The target was an N-acetyltransferase domain-containing protein.

Target sequence: MKIIKLANHPELREQAVMWFSDQWEIPVEAYRDSIQTSIEQPQGIPQWYVILNEQQQIIAGAGVIDNDFHERKDLSPNLCALFVEETYRKRNIAKQLLDFVRVEMKNLGFEKLYLVTDQDDFYEKCGWTFLTKVTEDEGQLIKMYVADTL

Starting minibinder: MSEEVKKLYEKYKKALEEVAERNGKEESYKKTVKELEKAAKSGEKGLSDEEVKKALFKIFKTAALRFAAQAMRSAQQ

The two are predicted to dock like this:
Amino acid sequence: MKIIKLANHPELREQAVMWFSDQWEIPVEAYRDSIQTSIEQPQGIPQWYVILNEQQQIIAGAGVIDNDFHERKDLSPNLCALFVEETYRKRNIAKQLLDFVRVEMKNLGFEKLYLVTDQDDFYEKCGWTFLTKVTEDEGQLIKMYVADTL
Amino acid sequence: MSEEVKKLYEKYKKALEEVAERNGKEESYKKTVKELEKAAKSGEKGLSDEEVKKALFKIFKTAALRFAAQAMRSAQQ
């Protein structure tokens, strides 16, 4: 298993674009644009990460963007799009990816990393702390968690 | 409105409708279509076709991701 910073691997862009798009049936152009931005600005936001198995297949991924569609623009950057393939779940892969991203964000000069979620306990078990509720752009309240970068 | 702009507007409108239906964002879709239409007509206010296409893409990309954001936060890990 190998964690990949896509900004350093333009040869994996299209594979990652297809993988992220397939999870949510979101048009490929949206992910291609964001991943391409990370390749062009590798010391900034956004950043995108995937995990490859021994067969070079993507089995997990996550992104970091300036804002995950909520009104608190000052609580940035935001982890988003965390997904682990079903057959790879319950192996602590999500926590490993979350911790890797926290190290990456410190290397970029951030002290905090934020996320919004409907889940109650998972992120606390991963070392994140509930911060506040925020209003998402679509109008609903959602929980926001914060973690120190590592 | 150029033929390229019209074709792109129709493409993005259709794609956003599908994302909105899947994610229960039909009211937000209606608002976004108005934004797309305004951007598609902005050549009448002096924007070049390239500027219009970029505006359309920005609205399209942002809305597609916004409509699906809640589902993405609920994914299993």
């Amino acid at each position: 298993m190998k964690i990949i910073k896509l900004a350093n691997h333009p040869e994996l862009r299209e594979q990652a674009v297809m993988w992220f798009s397939d999870q949510w049936e979101i048009p490929v152009e949206a992910y291609r644009d964001s991943i391409q931005t990370s390749i062009e600005q590798p010391q900034g936001i956004p950043q995108w990460y995937v995990i490859l198995n021994e067969q070079q297949q993507i089995i997990a991924g996550a992104g970091v963007i300036d804002n995950d569609f909520h009104e608190r623009k000052d609580l940035s950057p935001n982890l988003c799009a965390l997904f682990v393939e079903e057959t790879y779940r319950k192996r602590n892969i999500a926590k490993q990816l979350l911790d890797f991203v926290r190290v990456e964000m410190k290397n970029l000069g951030f002290e905090k990393l934020y996320l919004v979620t409907d889940q109650d306990d998972f992120y606390e078990k991963c070392g994140w702390t509930f911060l506040t509720k925020v209003t998402e752009d679509e109008g609903q309240l959602i929980k926001m968690y914060v973690a120190d970068t590592l | 409105m150029s033929e390229e702009v019209k074709k792109l507007y129709e493409k993005y409108k259709k794609a956003l409708e599908e994302v909105a239906e899947r994610n229960g964002k039909e009211e937000s879709y209606k608002k976004t279509v108005k934004e797309l239409e305004k951007a598609a007509k902005s050549g009448e206010k002096g924007l070049s076709d390239e500027e219009v296409k970029k505006a359309l893409f920005k609205i399209f990309k942002t809305a597609a991701l916004r409509f699906a954001a809640q589902a993405m936060r609920s994914a299993q890990q």

All structures and binding effects here were computed rather than measured, so however plausible they look, they remain predictions.

The first mutant, A69P, gave a large predicted loss against the starting design. The binder's A69 sat in helix 3 and only grazed the target's F69, yet with proline there the binder could not be placed reliably. Proline lacks the backbone NH that a helix uses for hydrogen bonding, so a distorted helix was the likely cause.

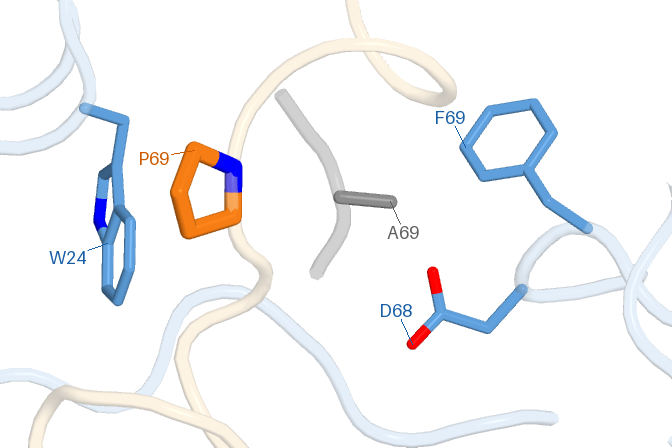
The binder's A69P site near target W24, D68 and F69, with the old side chain in gray, the new one in orange and target residues in blue. In every panel, a dashed line is a polar contact in that particular model; the text follows the consensus of the predictions, so the two can differ.

Pairing F57L with R66S also brought a large predicted loss. In helix 3 of the binder, F57 had rested against target E29 and D33, while R66 had lain along target F69, D137 and E138 and formed a salt bridge with E138. The mutant had no dependable binding mode. Both replacements were smaller and one removed a charge, but this pair alone could not show which mattered.

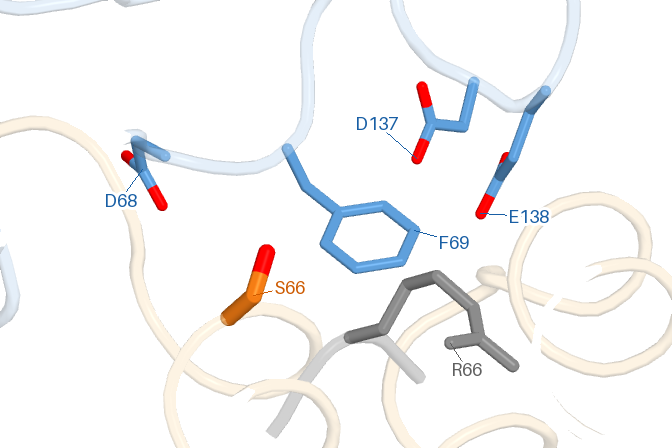
R66S on the binder, shown with target D68, F69, D137 and E138.

K25H came out as a large predicted loss. The lysine, in a binder loop, had leaned on target E138, and the histidine version left the complex uncertain. Histidine is shorter and mostly neutral, so it may have been a poorer neighbour for that acidic side chain.

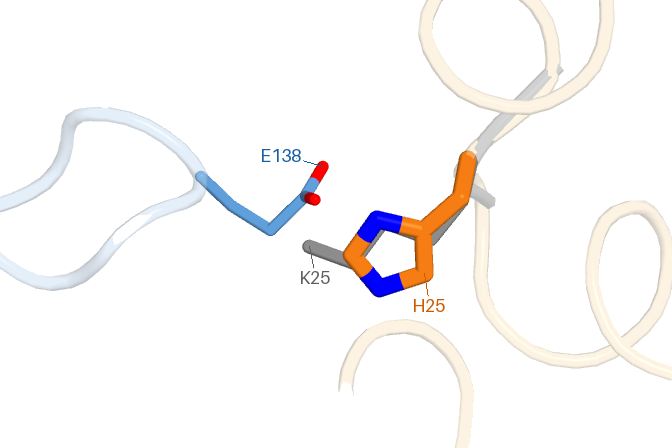
K25H beside target E138, with the mutant overlaid on the earlier design's pose.

With A71I, the predicted loss was again large. This helix 3 alanine had made only glancing contact with target W24, and no trustworthy placement emerged for the mutant. A bulky, beta-branched residue might have crowded the site or weakened the helix, though the contacts did not settle it.

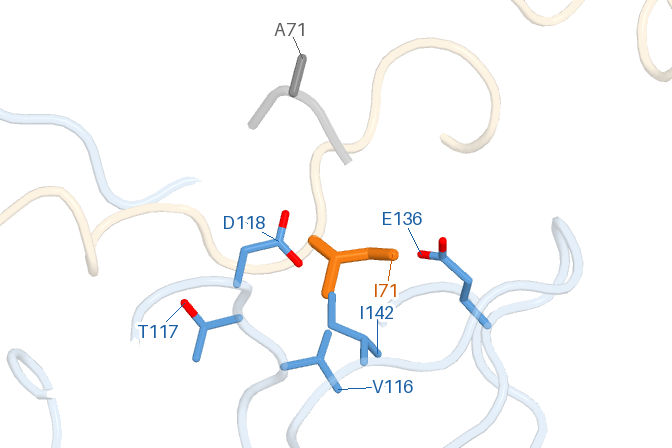
A71I superimposed on the earlier design's pose, with target V116, T117, D118, E136 and I142.

Q77F produced a large predicted gain and became the running best. At the tip of the binder's C-terminal loop, glutamine had touched target F122. Phenylalanine kept that contact, reached target L82 and A94, and made a backbone-to-backbone hydrogen bond with target K90. Leucine, alanine and phenylalanine offer a nonpolar surface, and covering it with a hydrophobic side chain probably anchored the tail.

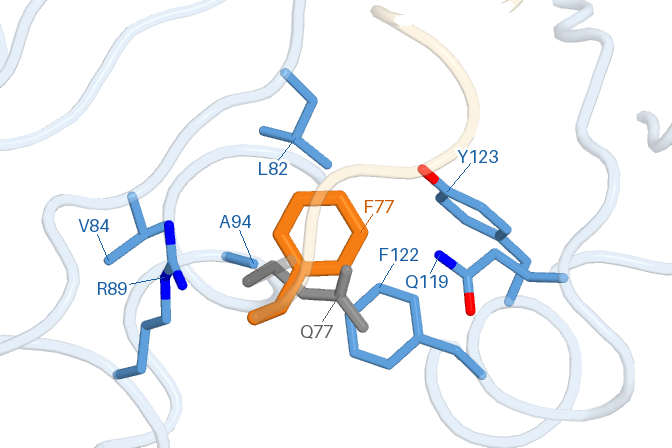
Q77F among target L82, V84, R89, A94, Q119, F122 and Y123.

Adding Q76W to that design caused a large predicted loss. The binder's Q76, in the same loop, had lain against target R89 and made a backbone hydrogen bond to it. Tryptophan instead contacted target W24 and F83 and formed a backbone hydrogen bond with target V84, while binder A69 picked up target F69. The tail seemed to have rearranged around the big ring, and the new contacts apparently did not repay that cost.

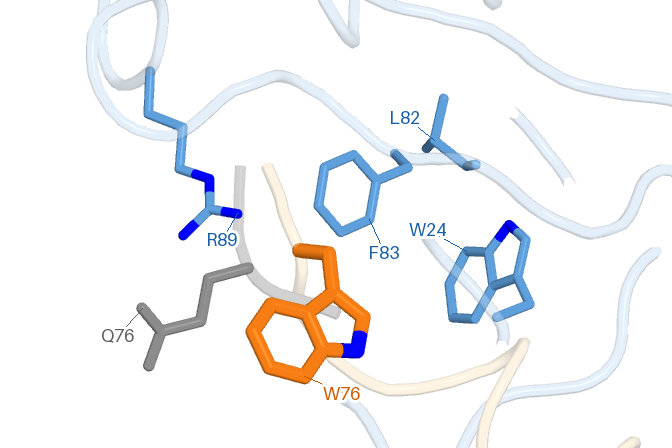
Q76W with target W24, L82, F83 and R89.

K61N led to a predicted loss. The helix 3 lysine had contacted target A30 and D33, forming a salt bridge with the latter, whereas asparagine reached only A30. Elsewhere, binder Q70 lost its hydrogen bond to target E136 and binder R73 gained contact with target T117. The missing charge pair was the simplest explanation.

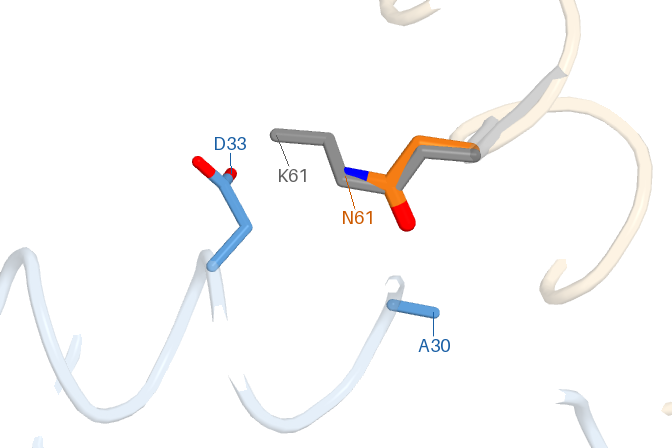
K61N next to target A30 and D33.

A large predicted loss followed K25F. Unlike the lysine, which had rested on target E138, phenylalanine found no lasting partner. Binder R22 also lost its hydrogen bond to the backbone of target E25, and binder L65 and R66 lost touch with target I26 and D137, respectively. New contacts from binder A69, R73 and S74 to target F69, D118 and Q119 suggested a shifted pose. As with histidine, a ring seemed a poor substitute for a flexible, positive side chain.

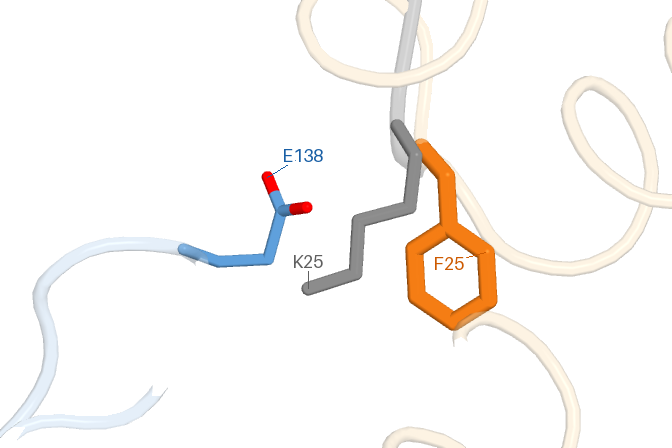
K25F and the target's E138.

The double mutant R22E and F77P showed a large predicted loss. In binder helix 1, R22 had held target E25 through a salt bridge and a hydrogen bond to its backbone, while binder F77 had covered target L82, A94 and F122. The mutant could not be positioned with confidence. Glutamate could have repelled E25 and proline could have constrained the tail, but their effects were not separable.

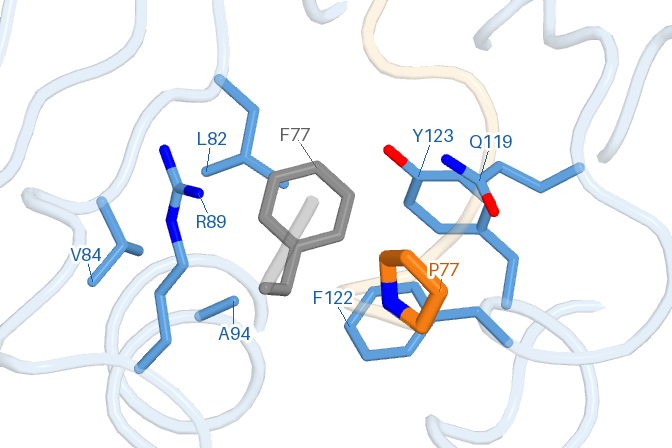
F77P laid over the earlier design's pose, with target residues including L82, A94 and F122.

Combining V19F with F77V resulted in a large predicted loss too. The binder's position 19, in helix 1, switched from target P27 to I26. Valine at 77 still touched target L82, A94 and F122 but lacked the backbone bond to K90. Among other shifts, binder L65 lost target I26 and binder R66 lost its salt bridge to target E138. The larger residue at 19 may have displaced its neighbours, although neither mutation was tested alone on this design.

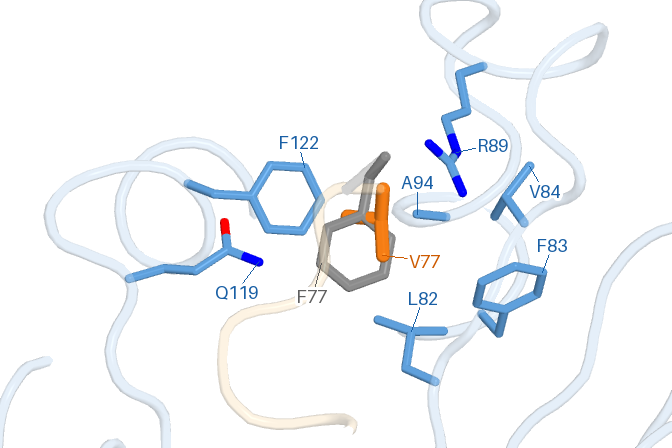
F77V surrounded by target L82, F83, V84, R89, A94, Q119 and F122.

For A64E, the result was a large predicted loss. The helix 3 alanine had just brushed target I26 and P27, and the mutant yielded no convincing complex. Glutamate probably put too much bulk, along with an unpaired charge, against that nonpolar stretch.

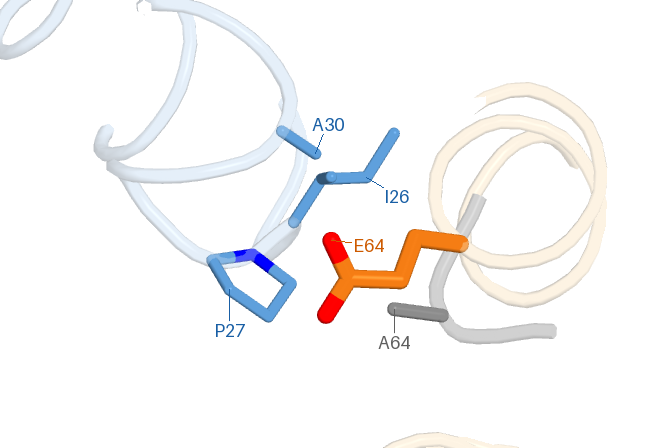
A64E facing target I26, P27 and A30.

M72I registered a predicted loss. Isoleucine at this helix 3 position kept methionine's contacts with target W24, I26 and A81, but binder L65 no longer reached target Y31. A side chain that branches close to the backbone may have fitted less comfortably than a long, flexible one.

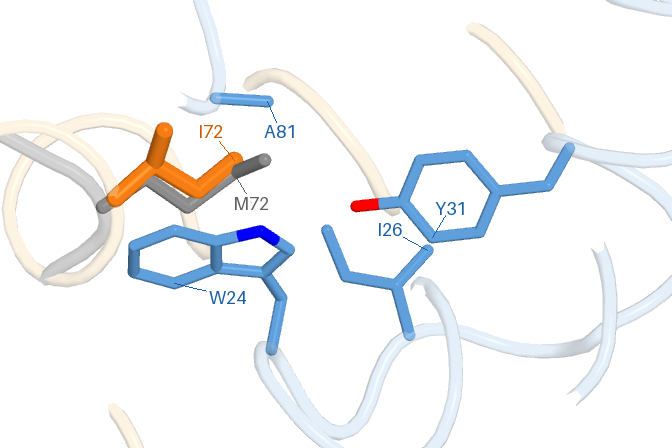
M72I amid target W24, I26, Y31 and A81.

F57H likewise gave a predicted loss. Histidine stayed against target E29 and D33, as phenylalanine had, and even added a hydrogen bond to D33, while binder F60 gained contact with E29. The contacts did not explain the result, though a new hydrogen bond often buys little when both partners must give up water to form it.

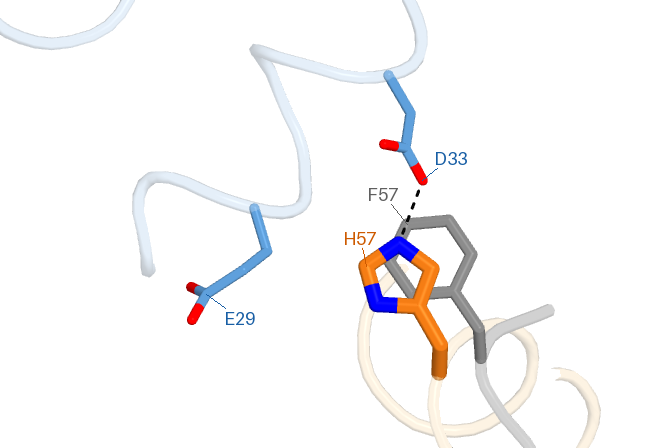
F57H alongside target E29 and D33.

On its own, R66S caused a large predicted loss. Serine still touched target F69 and hydrogen-bonded to target E138, but the salt bridge and the contact with target D137 were gone. This acidic loop appeared to need arginine's reach and charge. The mutation could therefore have accounted for the earlier loss with F57L, without showing that F57L was harmless.

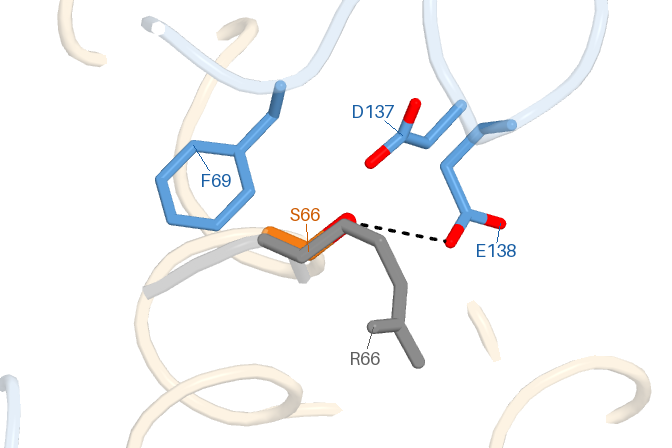
R66S against target F69, D137 and E138.

L65F together with F77Y delivered a predicted gain, and both were carried into the running best. In helix 3, binder F65 met the same target residues as leucine had (I26, A30, Y31 and F69), perhaps filling the space more fully. Binder Y77 kept the phenylalanine's contacts, added target Q119 and Y123, and hydrogen-bonded to Y123. Either mutation, or both, could have been responsible.

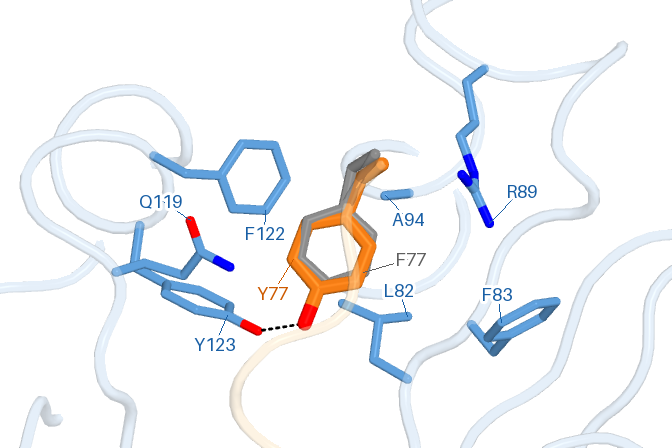
F77Y with target L82, F83, R89, A94, Q119, F122 and Y123.

Y77V left predicted binding about level, so the running best kept its tyrosine. Valine retained target L82, A94 and F122 and added V84, while giving up target Q119, Y123 and the backbone bond to K90. This suggested that nonpolar coverage mattered more here than a ring or its hydrogen bonds. It also cast suspicion on V19F in the earlier pair, although the background differed.

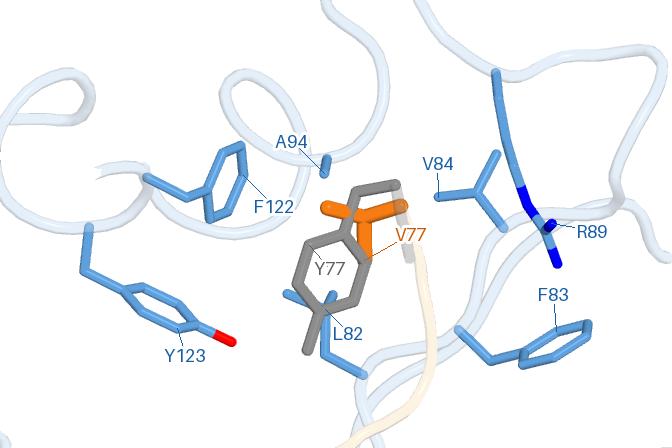
Y77V among target L82, F83, V84, R89, A94, F122 and Y123.

The mutant carrying R22A and R73T suffered a large predicted loss. Alanine at 22 scarcely reached target E25. In helix 3, binder R73 had formed salt bridges with target D68 and E136, hydrogen-bonded to the D68 backbone and lain across target V116 and I142, whereas threonine merely skimmed target W24. Hydrogen bonds from binder Q70, A75 and Y77 disappeared as well. Losing both arginines plausibly loosened the interface, but their individual shares remained unknown.

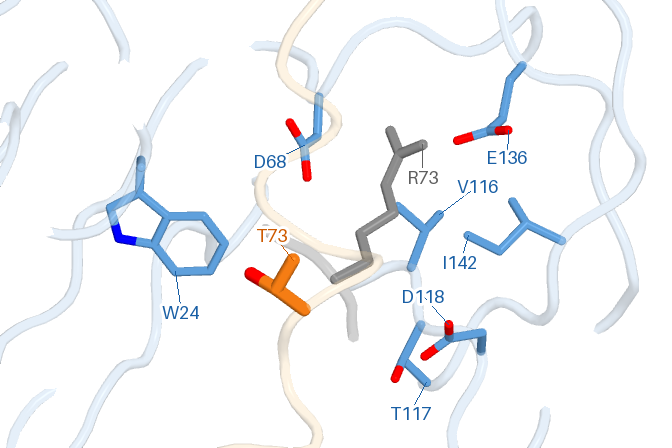
R73T shown with target W24, D68, V116, T117, D118, E136 and I142.

M72Q earned a predicted gain and joined the running best. Glutamine preserved the contacts with target W24, I26 and A81 and added a hydrogen bond to target Y31. Binder A64 settled against target P27, while binder Y77 lost its packing with target Y123 but kept the hydrogen bond. Unlike isoleucine, glutamine has roughly methionine's reach, and its polar tip probably suited the nearby tyrosine hydroxyl.

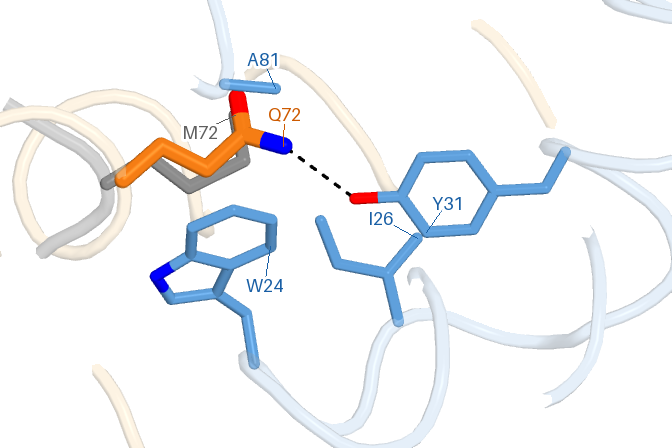
M72Q next to target W24, I26, Y31 and A81.

Q70E made essentially no predicted difference and was not kept. The helix 3 glutamine had touched target E136 and hydrogen-bonded to it. Glutamate stayed in contact but replaced that bond with a close pair of like charges. The contacts did not reveal why this was tolerated, although binder R73, which paired with E136 in the running best, may have softened the repulsion.

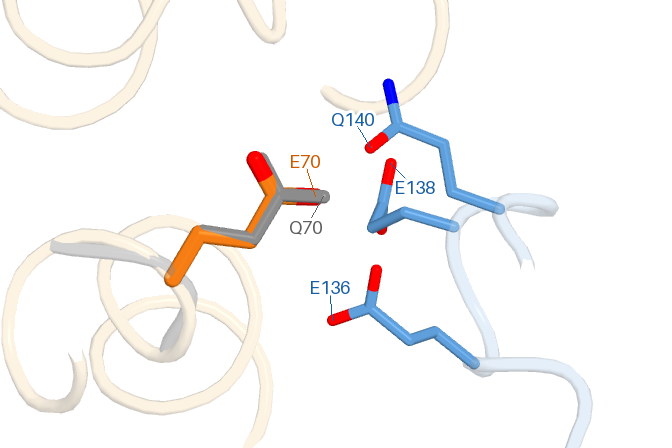
Q70E near target E136, E138 and Q140.

The best design overall carried L65F, M72Q and Q77Y relative to the start, with a large predicted gain and a confidently modelled interface.

Final sequence: MSEEVKKLYEKYKKALEEVAERNGKEESYKKTVKELEKAAKSGEKGLSDEEVKKALFKIFKTAAFRFAAQAQRSAQY

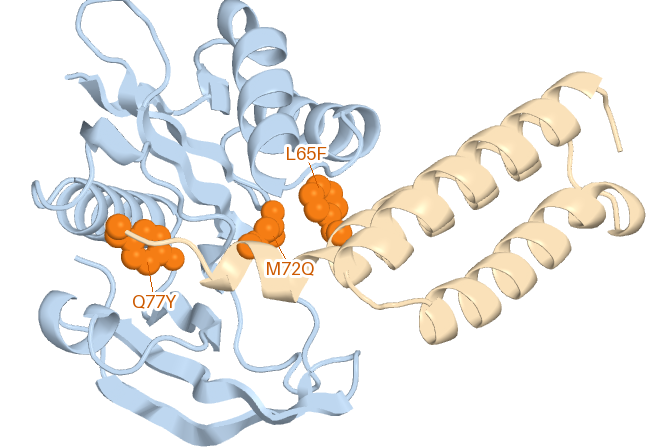
The whole final complex, with the target in pale blue, the binder in pale orange and the side chains that differ from the start as orange spheres.

Overall, the predictions favored a binder that engaged this target mainly through helix 3 and the tail after it. The clearest preference was for a hydrophobic residue at binder position 77, covering target L82, A94 and F122: phenylalanine far outdid glutamine, and valine later matched tyrosine. Position 72 did best with a long side chain able to lie against target W24 and hydrogen-bond to Y31. Phenylalanine was preferred to histidine at 57 and fitted the patch around target I26 and F69 at 65, though its benefit there was never isolated.

Around those contacts, the predictions favored long, positive binder side chains facing the target's acids: K61 at D33, and K25 and R66 at E138. Binder R22 at target E25 and binder R73 at target D68 and E136 fitted that pattern but were changed only in double mutants. The changes to avoid were trading those positive residues for short or neutral ones, placing proline within helix 3, adding bulk or charge at the binder's small A64 and A71, branching near the backbone at 72, and putting a large aromatic at 76.